Side-chain replacements in a minibinder against NDP-sugar synthase

The target was NDP-sugar synthase from Candidatus Lokiarchaeota archaeon.

Target sequence: MKEELKAIERILVDIKSISKEELNNMLKSLFTKISNHIDNYIGDYPTFIEPVYLEGNVEIGDDVLLGPNVYIGANVKIGDYVELSNTIIFDDVILGNNLKLENCIIAPNSHLNFENFKCNSTILSGKADSEKNLTKLSF

Starting minibinder sequence: GPESEAAARELVAEILEAFRSPPSELEVRLDRIEARFAELKNSFSPEQKRELFTAMRLAFFKNIDDLERRAEDFERMKKLRELLEQ

Predicted structure:
């Protein structure tokens, strides 16, 4: 798991160096290696579809559905009514409310400070107060 | 107990049916589920309450994919969740 996460994180720094096919293969490999670790979070009764792996200091809002194949980095804050599946969230990310992210990669330190957003098979990065200000790279 | 287990299973089925119904019927069906929650909430164990809550959440996310519709309905889902948490 950690080696695959490091490999993907390095690619986020130099995204031009990878094909869509290569990135998808790396994600599929990572998903087979996500272990279940869901007993360390702050929040009221999120629903998990295993496997889900949470690092430390994760905060989860109301009525959140996580999984399958979800990794959440350290110090992540997730808003209300968020649905994540097949998605990797790196450290220090903030997610707003009513999001649906499927097969996405959220780069470290990204802030999705907005609501009502749906995305599929996309690298999301940046500190944005609106969807239009978020950097999106489809794969 | 056996009676509360049967009531919990029945409510799970009612929740699933409500979210599979046409949108025009959903509000009425949720009103009935809310009334059943209020009537029976003290009969359920913490585990049974979590089961009902999980069923509602899964039914919501599975059957309501449109973000505008989710935004409109989430206050109702919050009310139902708060009722179970009392």

Every structure and every effect on binding described here came from computation, and none was measured.

The first design, T54D in helix 3, was predicted to strengthen binding greatly. The binder's Thr54 had only grazed Thr47, on a strand of the target, whereas Asp54 rested against it and formed a hydrogen bond. A carboxylate is a good acceptor for a threonine hydroxyl, which probably explained the gain. Nearby, binder Leu58 picked up target Ile49, while binder Phe61 lost touch with target Asp63. This design became the current lead.

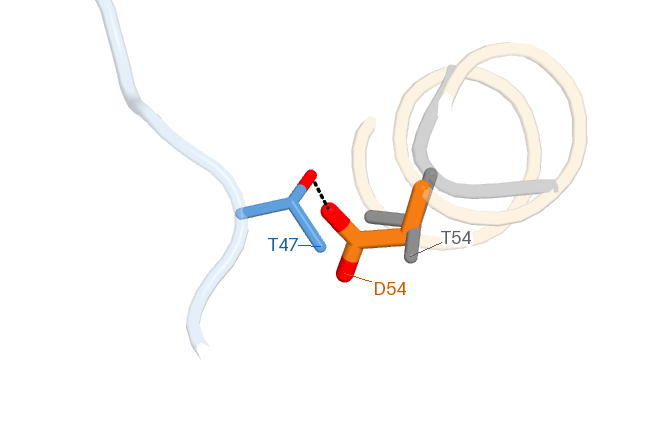
T54D beside target Thr47, with the old side chain in gray, the new one in orange and the target in blue. The close-ups each come from a single predicted structure, whose polar contacts are dashed; the discussion ignores those that don't recur across predictions.

The modelled interface after K78R, in helix 4, was much less stable. The lysine had brushed target Tyr81, and the arginine found no lasting partner. The charge was conserved, and so small a change in contacts did not explain the loss. Lys78 stayed.

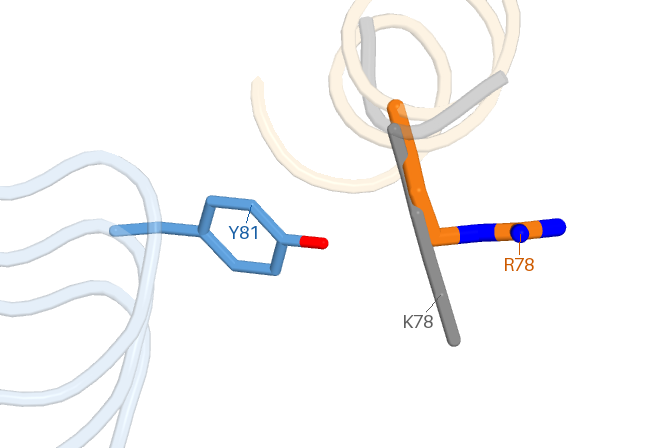
K78R with target Tyr81.

R57N, in helix 3, sharply weakened predicted binding and was dropped. Binder Arg57 had hydrogen-bonded to the target's Thr47 and Tyr45 backbone, and lay against its Asp63 in a salt bridge. Asparagine is neutral and probably too short to span these partners, although the variant could not be placed reliably on the target.

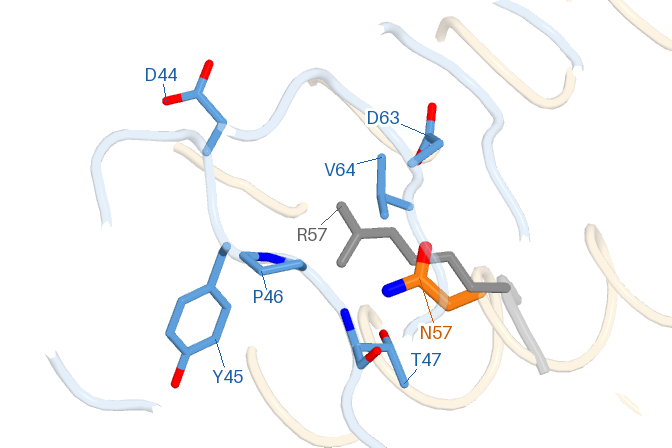
R57N overlaid on the earlier pose, with target residues including Tyr45, Thr47 and Asp63.

Computed binding after V12I, in helix 1, was about the same as for the current lead. Neither side chain kept contact with the target. Elsewhere, binder Arg50 gained a hydrogen bond to the backbone of target Pro46 and binder Glu85 met target Tyr45, while binder Leu58 left target Thr47. The replacement was not kept.

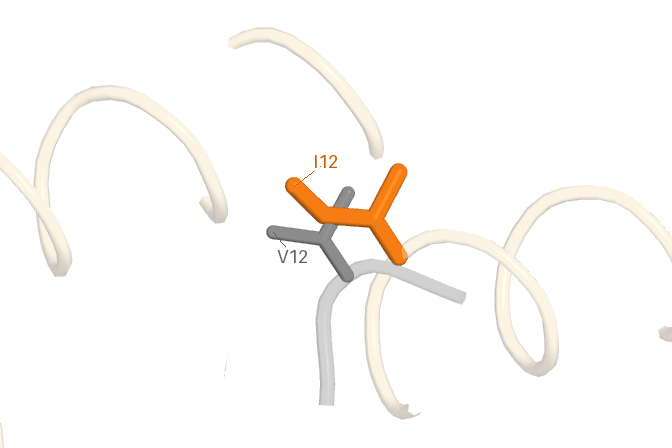
V12I, with no target residue close enough to draw.

F74P, in helix 4, was expected to weaken binding severely. The binder's phenylalanine had lain against target Tyr81 and Asn98. Proline removes that aromatic surface and tends to disrupt a helix, and with no trustworthy pose for the variant I could not separate the two effects. The current lead stood.

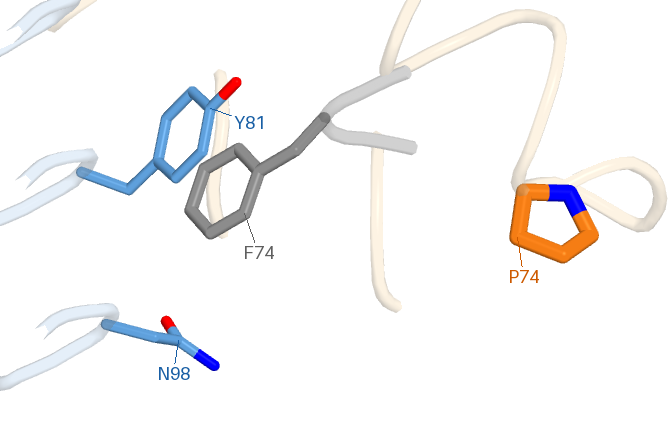
F74P overlaid on the earlier pose, with target Tyr81 and Asn98.

The interface after R81K, also in helix 4, was computed to be far less stable. Binder Arg81 had formed salt bridges with Asp62 and Asp63 in a target loop. Lysine kept the charge but gave no dependable model of the complex, suggesting that the reach or broad hydrogen-bonding edge of arginine mattered. Arg81 was retained.

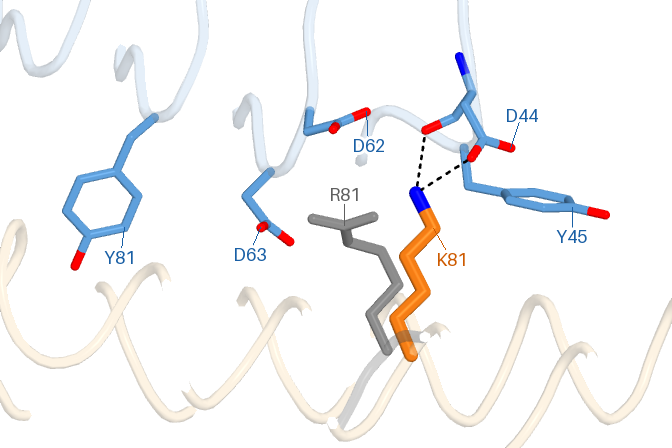
R81K with target residues including Asp62 and Asp63.

F61R, in helix 3, greatly reduced predicted binding and was set aside. The binder's ring had sat against target Leu65, Tyr81 and Glu83. Arginine might in principle pair with that glutamate, but the variant's placement was uncertain. I inferred that a flexible, charged group was a poor substitute for a flat, nonpolar face here.

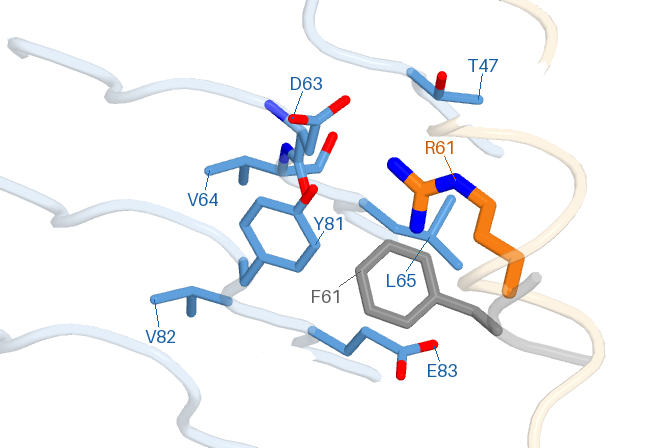
F61R with target residues including Leu65, Tyr81 and Glu83.

Modelled binding after F74S was much weaker, so Phe74 stayed. The serine still touched target Tyr81 and hydrogen-bonded to it through its own backbone, but the contact with target Asn98 was gone. New contacts from binder Arg50 to target Pro46 and binder Phe61 to target Val82 did not compensate, and binder Leu58 left target Thr47. Taken with the proline result, this pointed to a need for the large ring itself.

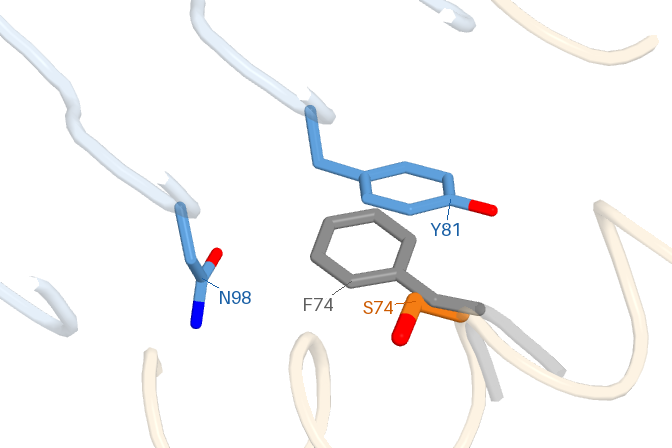
F74S with target Tyr81 and Asn98.

The prediction for F61V was a large loss of binding. Valine preserved the nonpolar character of binder position 61, yet yielded no reliable pose. It was probably too small to cover target Leu65, Tyr81 and Glu83 as the ring had, and the current lead was unchanged.

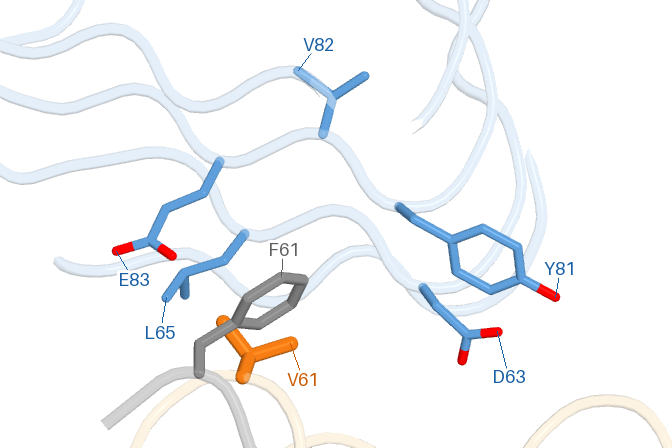
F61V with target residues including Leu65, Tyr81 and Glu83.

The predicted interface after F53I, in helix 3, was more stable. Binder Phe53 had touched target Tyr45 in the starting design, but had no persistent target contact in the current lead, and neither did the isoleucine. The contacts therefore left the gain unexplained. This design, carrying T54D and F53I, became the current lead.

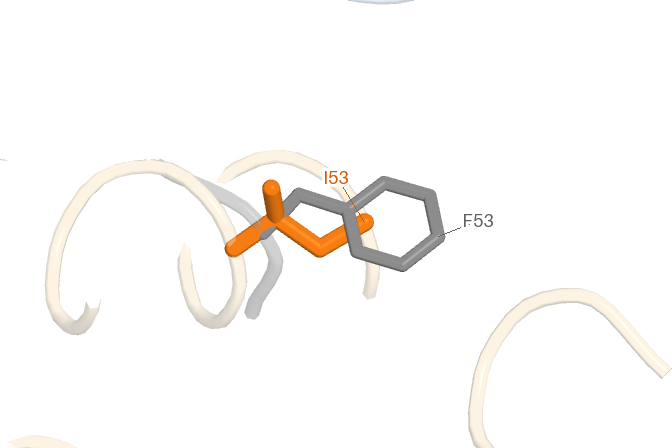
F53I, with no target residue near enough to show.

V12I, now made alongside Ile53, improved computed binding. Again, neither valine nor isoleucine engaged the target. Since the same replacement had been neutral with Phe53, the two binder positions may have been coupled through internal packing, though no interface contact showed this. The current lead now carried V12I, F53I and T54D.

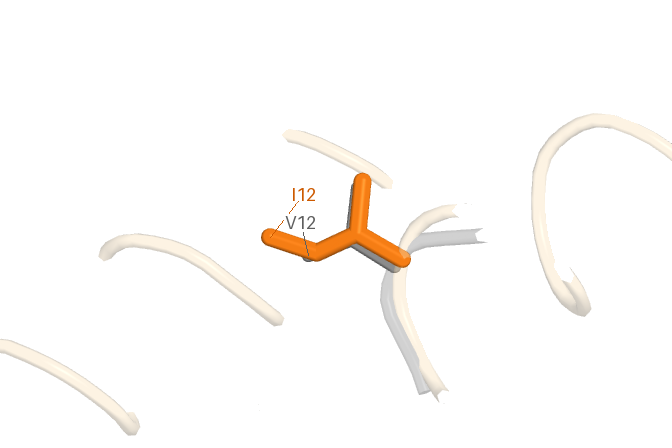
V12I, with no target residue within drawing distance.

Predicted binding after R81H was far weaker. In the current lead, binder Arg81 lay against target Asp63 and formed a salt bridge with it, whereas the histidine variant could not be positioned with confidence. Histidine is shorter and mostly neutral, so, like lysine, it presumably could not reproduce the arginine's hold on this acidic loop. It was not adopted.

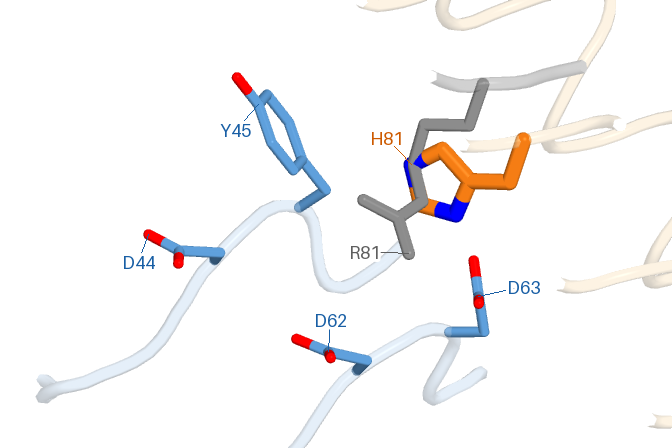
R81H with target Asp44, Tyr45, Asp62 and Asp63.

M56K, in helix 3, was expected to weaken binding greatly. The methionine had no regular target partner, while the lysine gained a salt bridge to target Asp63. Binder Arg50 and Arg70 also gained hydrogen bonds, although binder Leu58 lost target Thr47. These mostly favorable-looking changes did not account for the result. Perhaps the methionine supported the binder's own packing, or the added charge crowded the binder arginines already at Asp63. Met56 stayed.

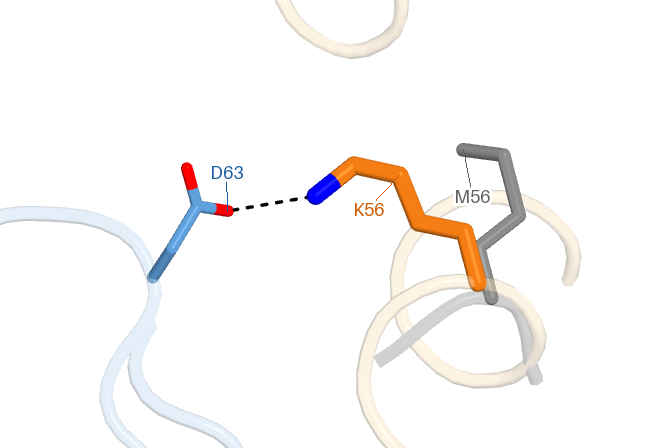
M56K with target Asp63.

The modelled interface after R57N, repeated on the current lead, was again much less stable. Binder Arg57 had still been linking target Tyr45, Thr47 and Asp63, and without it no convincing pose emerged. The replacements at binder positions 12 and 53 had apparently not made the arginine dispensable, and it was kept.

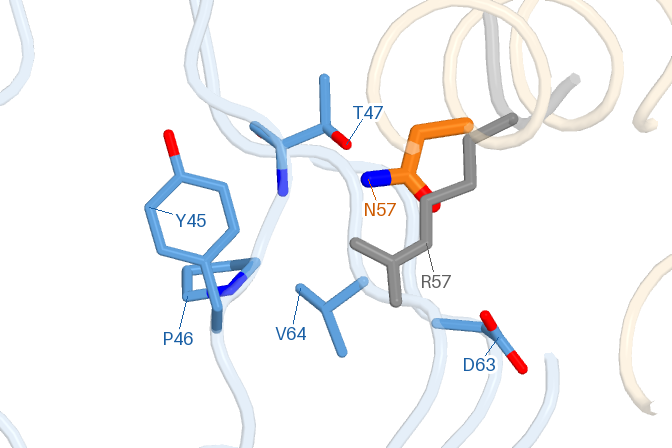
R57N overlaid on the earlier pose, with target Tyr45, Pro46, Thr47, Asp63 and Val64.

R50L, in helix 3, had essentially no effect on predicted binding. Leucine leaned on target Tyr45 as arginine had, and binder Asp54 gained packing and a hydrogen bond with the same tyrosine. That contact seemed to need hydrocarbon surface more than a positive charge. The current lead kept Arg50.

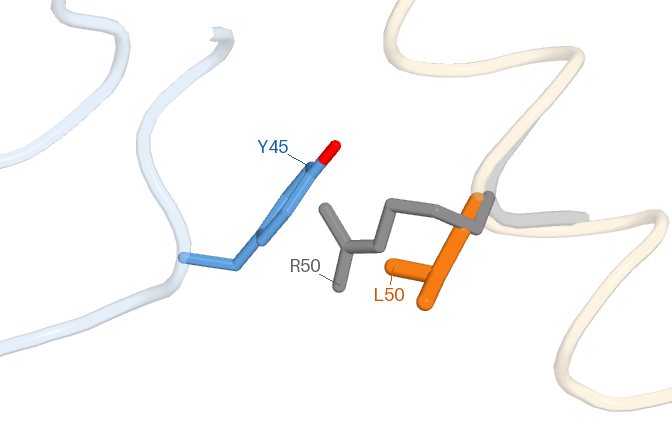
R50L with target Tyr45.

Computed binding after R57A was much weaker. Alanine only skimmed target Thr47, giving up the hydrogen bonds to target Tyr45 and Thr47 and the salt bridge to target Asp63. Binder Phe61 gained a contact with that aspartate but could offer it no countercharge. As with asparagine, losing the long, charged side chain was the likely cause, and the design was discarded.

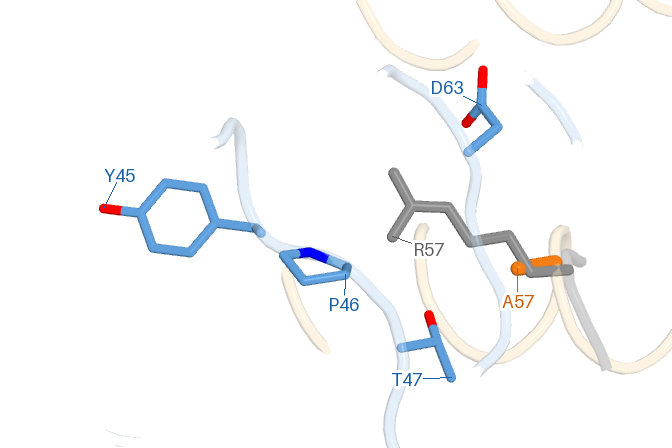
R57A with target Tyr45, Pro46, Thr47 and Asp63.

F61I was predicted to cost a great deal of binding and was not carried forward. Isoleucine is larger than valine, but it too left the complex without a well-defined pose. With arginine, valine and isoleucine all faring badly, the surface formed by target Leu65, Tyr81 and Glu83 appeared to favor a broad aromatic ring.

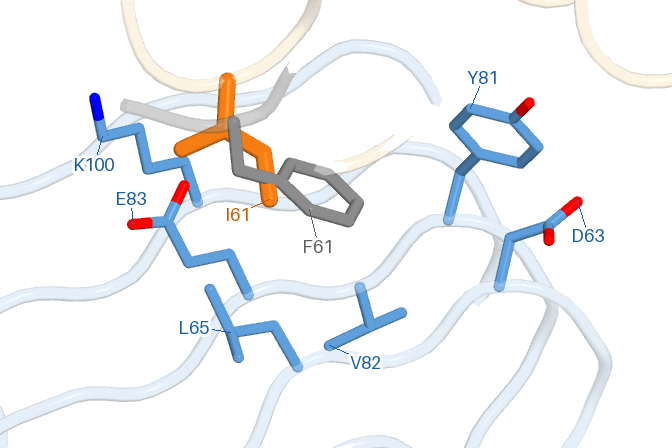
F61I with target residues including Leu65, Tyr81 and Glu83.

The computed interface after R70I, in helix 4, was far less stable. Binder Arg70 had formed a salt bridge with target Glu83 while sitting near the like charge of target Lys100. Isoleucine would remove both attraction and repulsion. Its pose was uncertain, but the outcome suggested that the salt bridge mattered more. Arg70 remained.

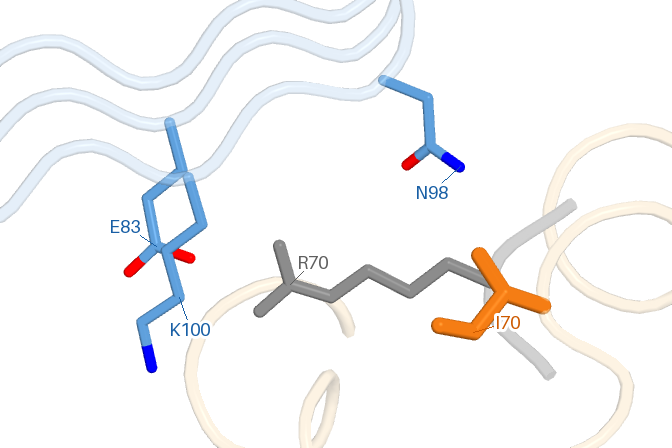
R70I overlaid on the earlier pose, with target Glu83, Asn98 and Lys100.

D54T, which restored the starting residue in helix 3, weakened predicted binding. The aspartate's hydrogen bond and packing with target Thr47 gave way to a glancing contact. This supported the earlier reading of T54D, and Asp54 was kept.

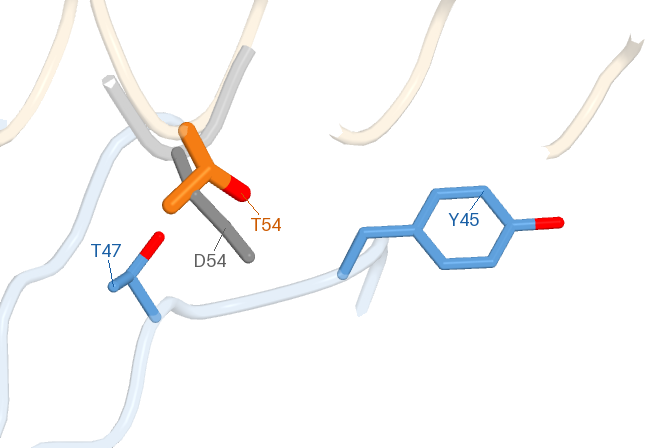
D54T with target Tyr45 and Thr47.

The best design overall carried V12I, F53I and T54D. It was predicted to bind far better than the starting design, and its interface was modelled with confidence.

Final sequence: GPESEAAARELIAEILEAFRSPPSELEVRLDRIEARFAELKNSFSPEQKRELIDAMRLAFFKNIDDLERRAEDFERMKKLRELLEQ

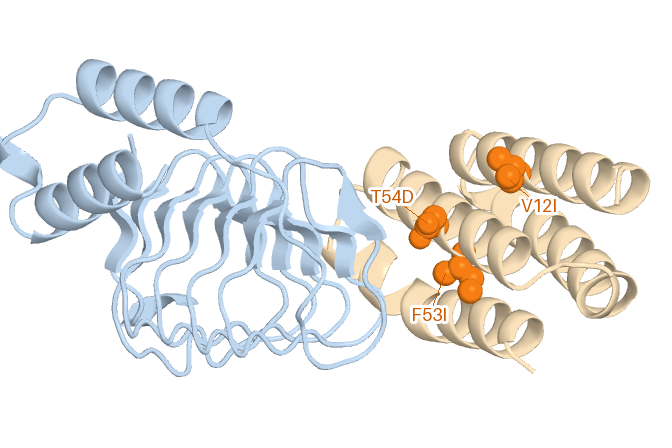
The final complex, with the target in pale blue, the binder in pale orange and the side chains changed by V12I, F53I and T54D as orange spheres.

The predictions favored a binder that met this target with aromatic rings and well-placed charges on helices 3 and 4. They called for aspartate at binder position 54 to hydrogen-bond with target Thr47, arginine at 57 to link target Tyr45, Thr47 and Asp63, and arginines at 70 and 81 to pair with target Glu83 and Asp63, respectively. Phenylalanine was preferred at binder positions 61 and 74, both against target Tyr81. Binder position 50 accepted either leucine or arginine, and isoleucines at 53 and then 12 helped without steady target contact.

Other binder residues contributed contacts but were never varied. Leu58 lay on the target's Thr47, Ile49 and Leu65, Asp65 paired with its Lys100 and Lys118, and Leu67 rested along its Asn116 to Lys118. The predictions disfavored shortening the binder arginines at 57, 70 or 81, replacing the rings at 61 or 74, putting arginine at 78, and putting lysine at 56, even though that lysine added a salt bridge.